# Substitutions in a nanobody against a RelE family toxin

The surface this binder covers is a stretch of β-sheet with its adjoining loops, where leucines and aromatic side chains lie beside a cluster of arginines. It belongs to a RelE family toxin from a type II toxin-antitoxin system of an unclassified Microbacterium.

Target sequence: MNWVTSFADSAWRDFDGLPPKIAQAIVEFTVHTLPENPLRMSKPLLEDFEGLQSARRGDYRVLFYLEEPNQLIVVRARHRRDAYRPPAPGMN

The binder is a nanobody of 116 residues, with this starting sequence: QVQLQESGGGLVQAGGSLRLSCAASGNTYNIDIMGWYRQAPGKEREFVAGILDVLTKYADSVKGRFTISRDNAKNTVYLQMNSLKPEDTAVYYCAALDTDTFYRYWGQGTQVTVSS

Predicted starting complex, target first:
């Protein structure tokens, strides 16, 4: 089964706050690599927050969930805080 | 280091309503997920509701009666509890997840008691 990646509005807002090169790397990971075996590359964030997963690869972090039959829905996409994170909302 | 401060608990008659609040303070940049758990005497702590941006999840036992919401400007999550039943009696805990470290923070809890 080939998972098809889509992005929630929250993920698009995250991309707008990242340097373009970092956003491109995260998109490439989530569109081409993560769908190959998303559960092998991730772990559950909250056991009771059904289906929500986190994938971390080096300096990138992606929160997503899988929706049947084949949707991979990215809800957050972030670079690690210590390199490229903008300040918390309202603190710029 | 994040601190969570709950408020809004109390005693209410069955069929009534309460609104719980939980304010997060400290280093909240990576606190993307907030939620509520509850624990009745002699039972394990159970999930009630969680929120990530616009995505919400509810335990089956509270769907249609409880609504979770978040004010990001105040770093505050709310639980509106309607049509309360005696079985909703529990200590309600606010929880927040740091999505960078996967560490989960807990509040101290607020008692909700629903009388028949």
């Amino acid at each position: 089964m080939n998972w098809v990646t889509s992005f929630a509005d929250s993920a698009w807002r995250d991309f707008d706050g990242l340097p373009p090169k970092i956003a491109q790397a995260i998109v490439e990971f989530t569109v081409h690599t993560l769908p190959e075996n998303p559960l092998r590359m991730s772990k559950p964030l909250l056991e009771d927050f059904e289906g929500l997963q986190s994938a971390r690869r080096g300096d990138y972090r992606v929160l997503f969930y899988l929706e049947e039959p084949n949707q991979l829905i990215v809800v957050r996409a972030r670079h690690r805080r210590d390199a490229y994170r903008p300040p918390a909302p309202g603190m710029n | 280091q994040v601190q969570l401060q709950e408020s809004g608990g109390g005693l209410v008659q069955a069929g009534g309503s309460l609104r719980l609040s939980c304010a997060a303070s400290g280093n909240t940049y990576n606190i993307d997920i907030m939620g509520w758990y509850r624990q009745a005497p002699g039972k394990e702590r159970e999930f009630v509701a969680g929120i990530l941006d616009v995505l919400t999840k509810y335990a089956d036992s509270v769907k249609g009666r409880f609504t979770i919401s978040r004010d990001n400007a105040k770093n505050t999550v709310y639980l509106q509890m309607n049509s309360l039943k005696p079985e909703d009696t529990a200590v309600y805990y606010c929880a927040a997840l740091d999505t960078d470290t996967f560490y989960r923070y807990w509040g101290q809890g607020t008692q909700v008691t629903v009388s028949s």

All structures and binding effects described here are computed, not measured. Residues are numbered sequentially along each chain, without an antibody numbering scheme. Each candidate is made from the incumbent, the best design so far, and compared with it.

## Candidate 1: Tyr29Arg, Leu55Thr and Thr101Ile

One would expect this variant to bind more weakly than the starting design, which remains the incumbent. Originally, binder Tyr29 rests against target Arg81 and Arg85, binder Leu55 meets target Phe49 and Tyr65, and binder Thr101 has no stable partner. An arginine among arginines could be repelled, but the variant cannot be placed reliably on the target, so this is conjecture.

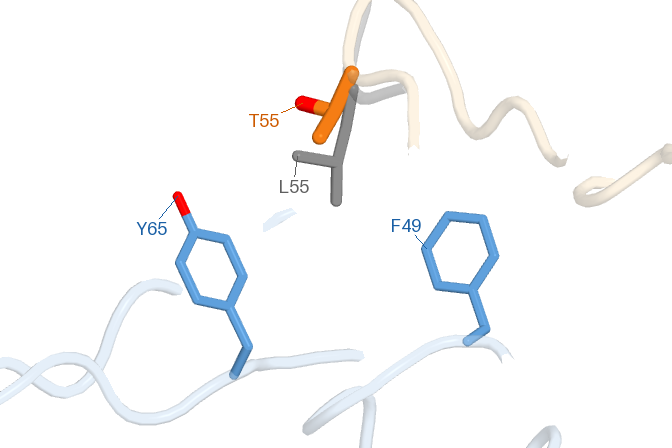
Leu55Thr, overlaid on the earlier pose, with the old side chain gray, the new one orange, and target Phe49 and Tyr65 blue. The close-ups each come from a single predicted structure, whose polar contacts are dashed; the description keeps to bonds found in a majority of the models.

## Candidate 2: Gly50Leu, Leu52Phe and Lys57Asn

The predicted binding call is essentially no change, and the incumbent stays. In CDR2, the new Leu50 reaches target Asp48 and Phe49, Phe52 trades target Arg76 for Phe49, and Asn57 hydrogen-bonds to the backbone of target Asp48. The binder also shifts, losing contacts that include its Asp53 salt bridge to target Arg13. Gains and losses plausibly cancel.

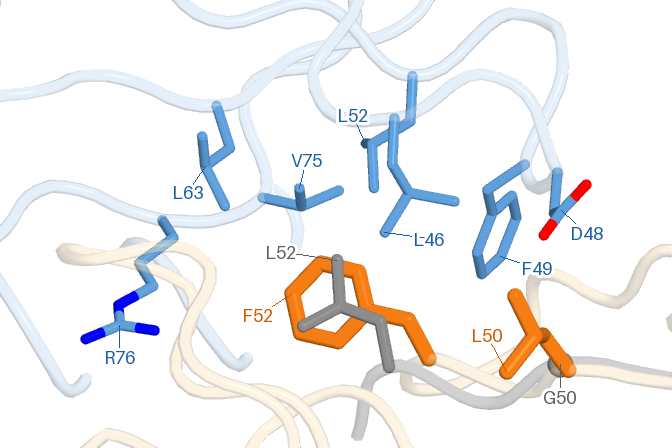
Leu52Phe and Gly50Leu, with target Asp48, Phe49, Leu52, Val75 and Arg76.

## Candidate 3: Tyr29Glu and Gly50Trp

Versus the incumbent, this pair is predicted to bind about equally well, and it is not kept. Glutamate might suit the target arginines beside binder Tyr29, while tryptophan adds bulk where binder Gly50 only grazes target Phe49. The modelled placement is too uncertain for contacts to explain the result.

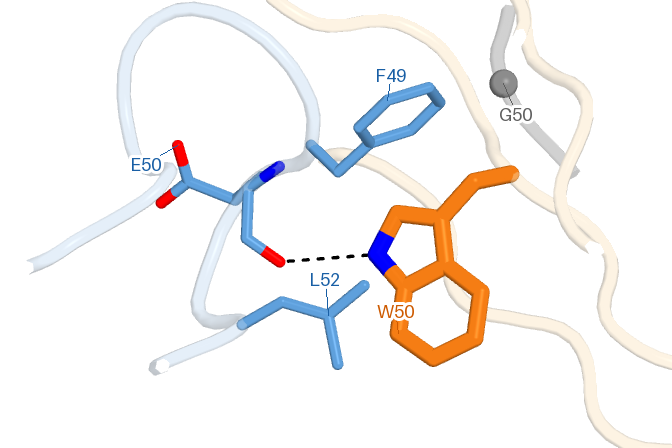
Gly50Trp, with target Phe49, Glu50 and Leu52.

## Candidate 4: Asn30Tyr and Leu55Ala

These substitutions are predicted to be strongly beneficial for binding, and the candidate becomes the incumbent. In CDR1, Asn30 only brushes the target's arginines, whereas Tyr30 lies against target Arg78 and Arg81 and hydrogen-bonds to the backbone of His79 and Arg81. Tyrosine suits such a site, offering a flat ring to arginine and a hydroxyl to the backbone.

Binder Ala55 keeps target Tyr65 but gives up Phe49. Elsewhere, binder Asp98 gains a salt bridge to target Arg81, while Asp53 loses its bridge to target Arg13. The tyrosine seems the likelier source of the gain, although neither substitution is tested alone.

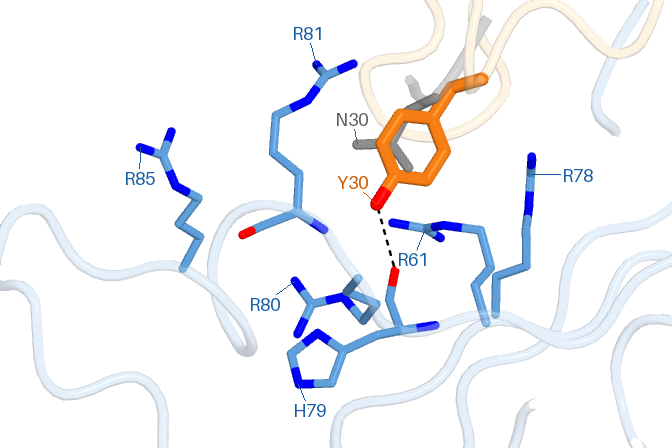
Asn30Tyr, with target Arg78, His79, Arg81 and Arg85.

## Candidate 5: Ile33Val, Gly50Tyr and Ala55His

If these substitutions are made, the binder is expected to bind better, and all three are carried forward. Where glycine offers no side chain, binder Tyr50 covers target Leu46, Phe49 and Leu52. The smaller Val33 keeps target Leu52 but loses Leu45, and binder His55 meets target Tyr65 as alanine does. Fuller burial of the hydrophobic patch may explain the gain, but the credit belongs to the set.

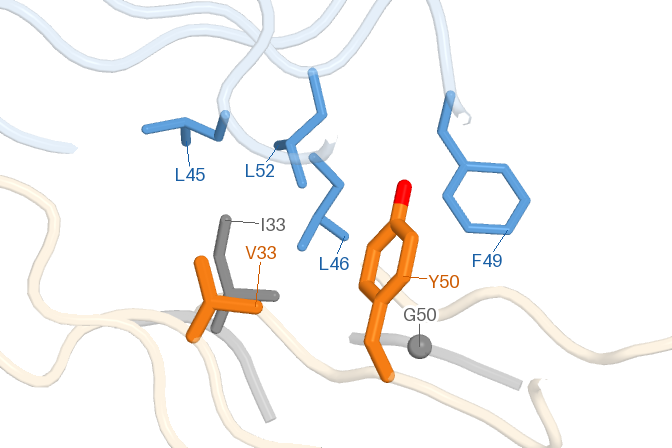
Ile33Val and Gly50Tyr, with target Leu45, Leu46, Phe49 and Leu52.

## Candidate 6: His55Phe, Lys57Asn and Phe102Arg

One would expect this variant to bind more weakly than the incumbent, so it is set aside. Binder Phe55 still meets target Tyr65, but Asn57 loses the lysine's contact with target Phe49. Binder Arg102 stays against target Lys43 and exchanges Leu45 for a hydrogen bond to the Pro44 backbone. Binder Tyr30 also parts from target Arg78. Reduced packing is a plausible cause.

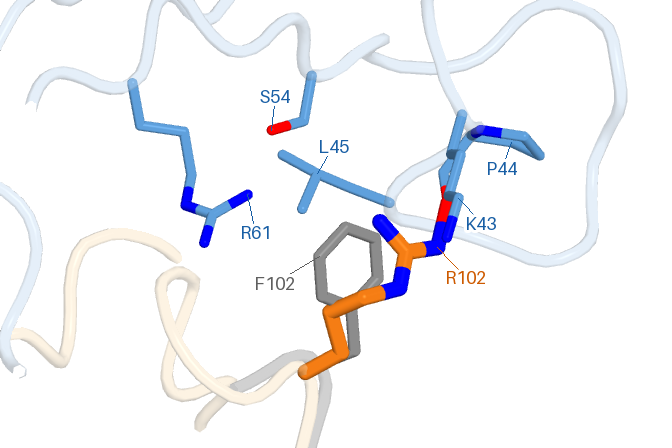
Phe102Arg within the triple substitution, with target Lys43, Pro44 and Leu45.

## Candidate 7: Phe102Arg

The computed binding call for Phe102Arg alone is a gain, making this the new incumbent. Like phenylalanine, the arginine lies against target Lys43 and Leu45, presumably using its long aliphatic stem. The contacts do not explain the improvement: a positive charge now sits near that lysine, and binder Thr99 and Asp100 lose backbone hydrogen bonds to target Arg61. By inference, the previous candidate's loss arises from its other substitutions or from the combination.

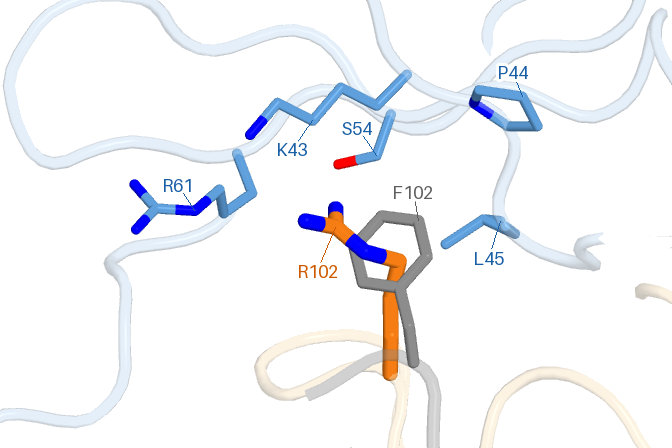
Phe102Arg alone, with target Lys43, Leu45 and Arg61.

## Candidate 8: Tyr29Phe, Tyr30Ala and Asp100Asn

Versus the incumbent, this candidate is predicted to bind far worse and is dropped. Binder Phe29 loses the tyrosine's hold on target Arg78, and Ala30 retains none of the packing or hydrogen bonds of Tyr30. In CDR3, neutral Asn100 hydrogen-bonds to target Arg61 and His79 but lacks the aspartate's salt bridge to Arg81. Stripping several contacts from one basic region probably explains the size of the loss.

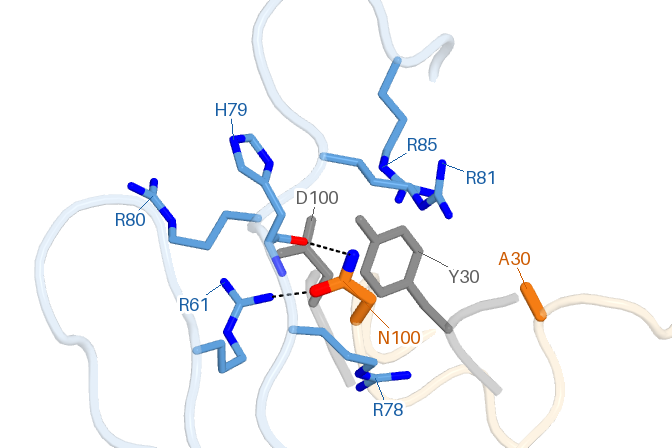
Asp100Asn and Tyr30Ala, with target Arg61, Arg78, His79 and Arg81.

## Candidate 9: Asp100Ser

Asp100Ser is predicted to be detrimental to binding, and the incumbent stands. Binder Asp100 nestles against target Arg80 and Arg81, engaging the latter through both a salt bridge and a hydrogen bond to its backbone. Serine replaces these with a hydrogen bond from its own backbone to target Arg61. This isolated change suggests that negative charge matters here.

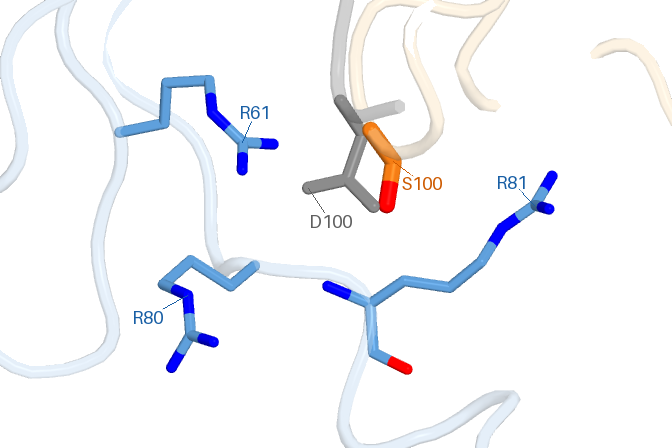
Asp100Ser, with target Arg61, Arg80 and Arg81.

## Candidate 10: Asp98Val and Thr101Ala

With these substitutions, the binder is expected to bind much worse, and neither is kept. Binder Val98 loses the aspartate's salt bridge to target Arg81, while position 101 moves from skimming that arginine to touching target Leu45. The binder repositions, and its Tyr30 loses both hydrogen bonds to the target backbone. Binder Asp98 may help hold this network together, although its effect is not isolated.

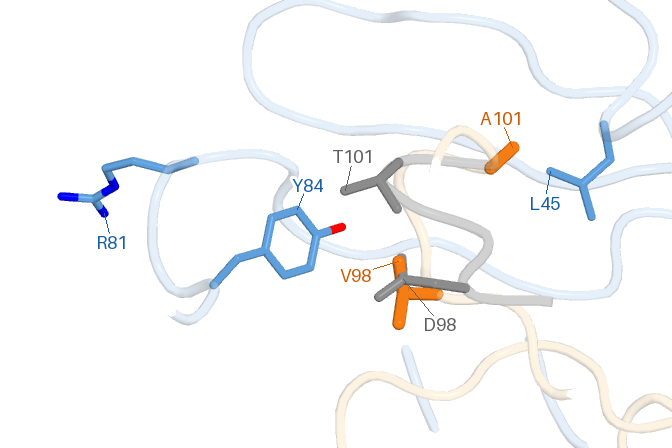
Thr101Ala and Asp98Val, with target Leu45, Arg81 and Tyr84.

## Candidate 11: His55Val, Lys57Trp and Tyr103Thr

One would expect far weaker binding from this variant, so the incumbent holds. Binder Val55 keeps target Tyr65, Trp57 extends beyond target Phe49 to Leu52 and Tyr65, and binder Thr103 loses a faint contact with target Met91. The pose changes, separating binder Tyr50 from target Leu52. The bulky tryptophan may displace its neighbor, so that a broader contact at one position costs the interface elsewhere.

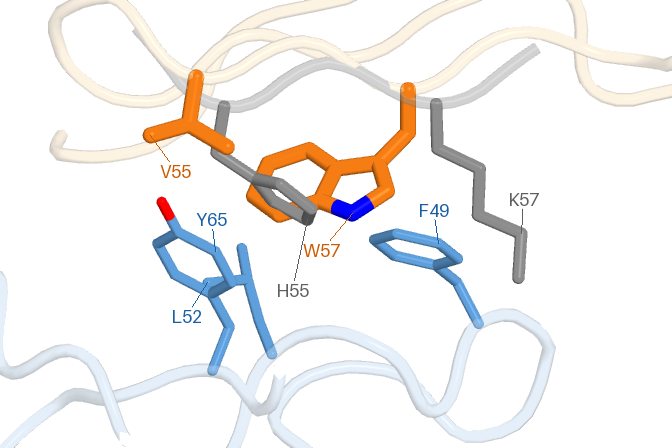
Lys57Trp and His55Val, with target Phe49, Leu52 and Tyr65.

## Candidate 12: Tyr30His, Asp32Val and Leu52Asp

The predicted binding call is a large loss, and the candidate is discarded. Binder His30 only skims the target, and Val32 preserves packing but forfeits the salt bridges to target Arg76 and Arg78. At binder position 52, aspartate leaves target Leu52 and Val75 and hydrogen-bonds to Tyr65 as the pose shifts. Removing charge from the basic region and adding it to the hydrophobic one probably mismatches both.

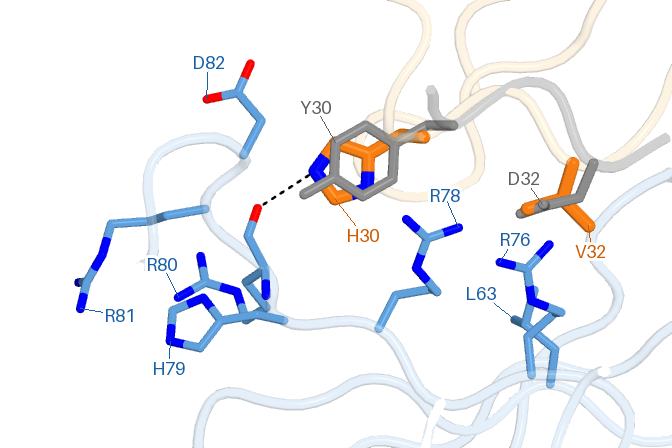
Tyr30His and Asp32Val, with target Leu63, Arg76, Arg78, His79 and Arg81.

## Candidate 13: Asp53Ser

Versus the incumbent, Asp53Ser is modelled to bind worse and is not adopted. Binder Asp53 leans on target Val75, whereas serine scarcely reaches target Ser10. The aspartate forms no salt bridge in the incumbent, so the cost may reflect lost packing or weaker long-range attraction to a basic surface.

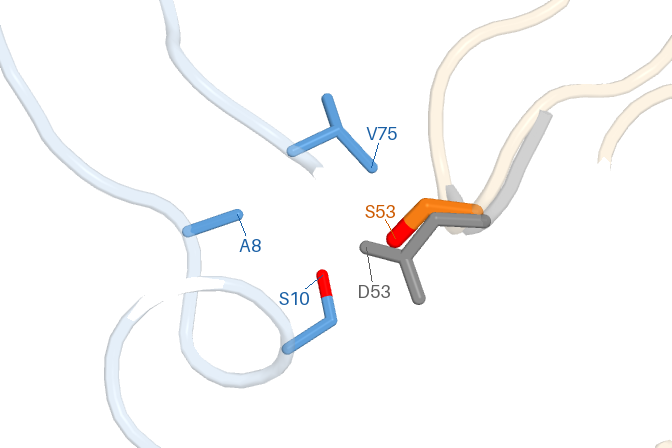
Asp53Ser, with target Ala8, Ser10 and Val75.

## Candidate 14: Asp100Trp

Asp100Trp is expected to be detrimental to binding, so aspartate stays. The tryptophan spreads across target Tyr60, Arg61, Arg78, His79 and Arg80. However, target Arg81 loses its salt bridges to binder Asp98 and Asp100, along with its packing against binder Tyr30. As with serine, the charge is gone, and extra surface apparently does not compensate.

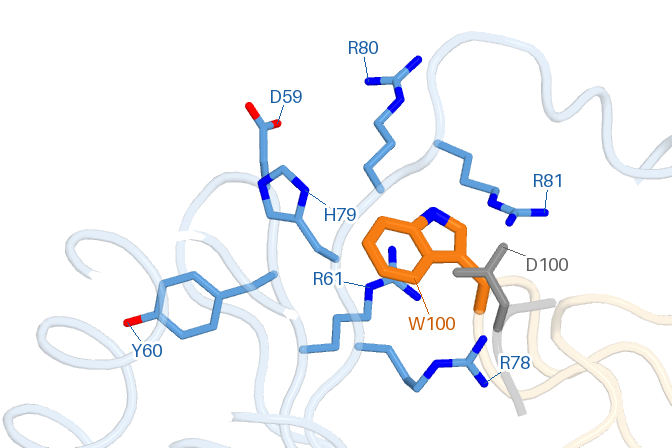
Asp100Trp, with target Tyr60, Arg61, Arg78, His79, Arg80 and Arg81.

## Candidate 15: Asp53Tyr, Thr101Asn and Tyr103Phe

If these substitutions are made, predicted binding becomes far worse, and none is retained. Binder Tyr53 leaves target Val75 for Ser10 and a hydrogen bond to Arg13. Binder Asn101 remains marginal beside target Arg81, and Phe103 loses a glancing contact with target Met91. Binder Tyr30 also loses its hydrogen bond to the target's Arg81 backbone. These modest changes do not fully explain so large a drop.

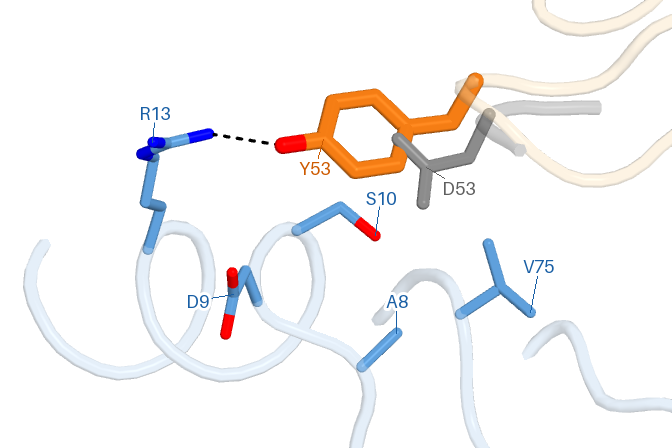
Asp53Tyr, with target Ser10, Arg13 and Val75.

## Candidate 16: Asp100Ser and Arg104Asn

One would expect this pair to bind much more weakly, leaving the incumbent in place. Binder Ser100 again trades target Arg80 and Arg81 for Arg61, while position 104 is peripheral both before and after. This time the binder shifts, and its Asp98 also loses the bridge to target Arg81. That may be why the pair fares worse than serine alone, with Arg104Asn acting indirectly.

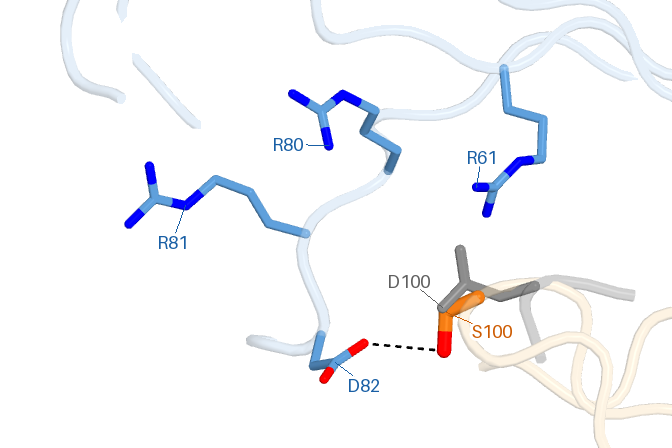
Asp100Ser, with target Arg61, Arg80, Arg81 and Asp82.

## Asn30Tyr, Ile33Val, Gly50Tyr, Leu55His and Phe102Arg together

The best design is candidate 7, which carries these five substitutions. It is predicted to bind far better than the start, and its interface is modelled with confidence.

Final sequence: QVQLQESGGGLVQAGGSLRLSCAASGNTYYIDVMGWYRQAPGKEREFVAYILDVHTKYADSVKGRFTISRDNAKNTVYLQMNSLKPEDTAVYYCAALDTDTRYRYWGQGTQVTVSS

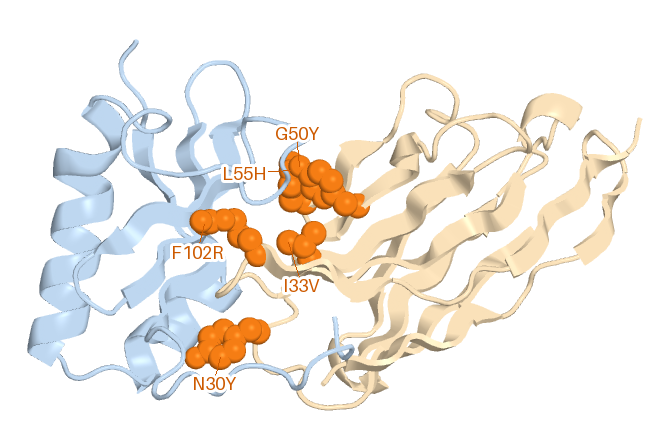
The final complex, with the target pale blue, the binder pale orange, and side chains that differ from the start as orange spheres.

## What this target wants from a binder

Against the target's basic region, the predictions favor acidic side chains supported by tyrosines. Binder Asp32 pairs with target Arg76 and Arg78, while binder Asp98 and Asp100 converge on target Arg81. Binder Tyr29 and Tyr30 add packing and hydrogen bonds. Of these, Asp100 has the clearest support, since both single replacements lower predicted binding.

Over the hydrophobic region, including target Leu45, Leu46, Phe49, Leu52 and Val75, the predictions favor an aromatic ring at binder position 50, aliphatic side chains at 33, 52 and 97, and the long stem of Lys57. Much of this evidence comes from grouped substitutions or contacts alone. Single changes favor arginine over phenylalanine at binder position 102 and aspartate over serine at 53.

The predictions argue against neutralizing the binder's interface aspartates and, less directly, against shrinking its Tyr30 or placing charge at its position 52. They also disfavor bulk that gains new contacts at the expense of established ones, especially those around target Arg81.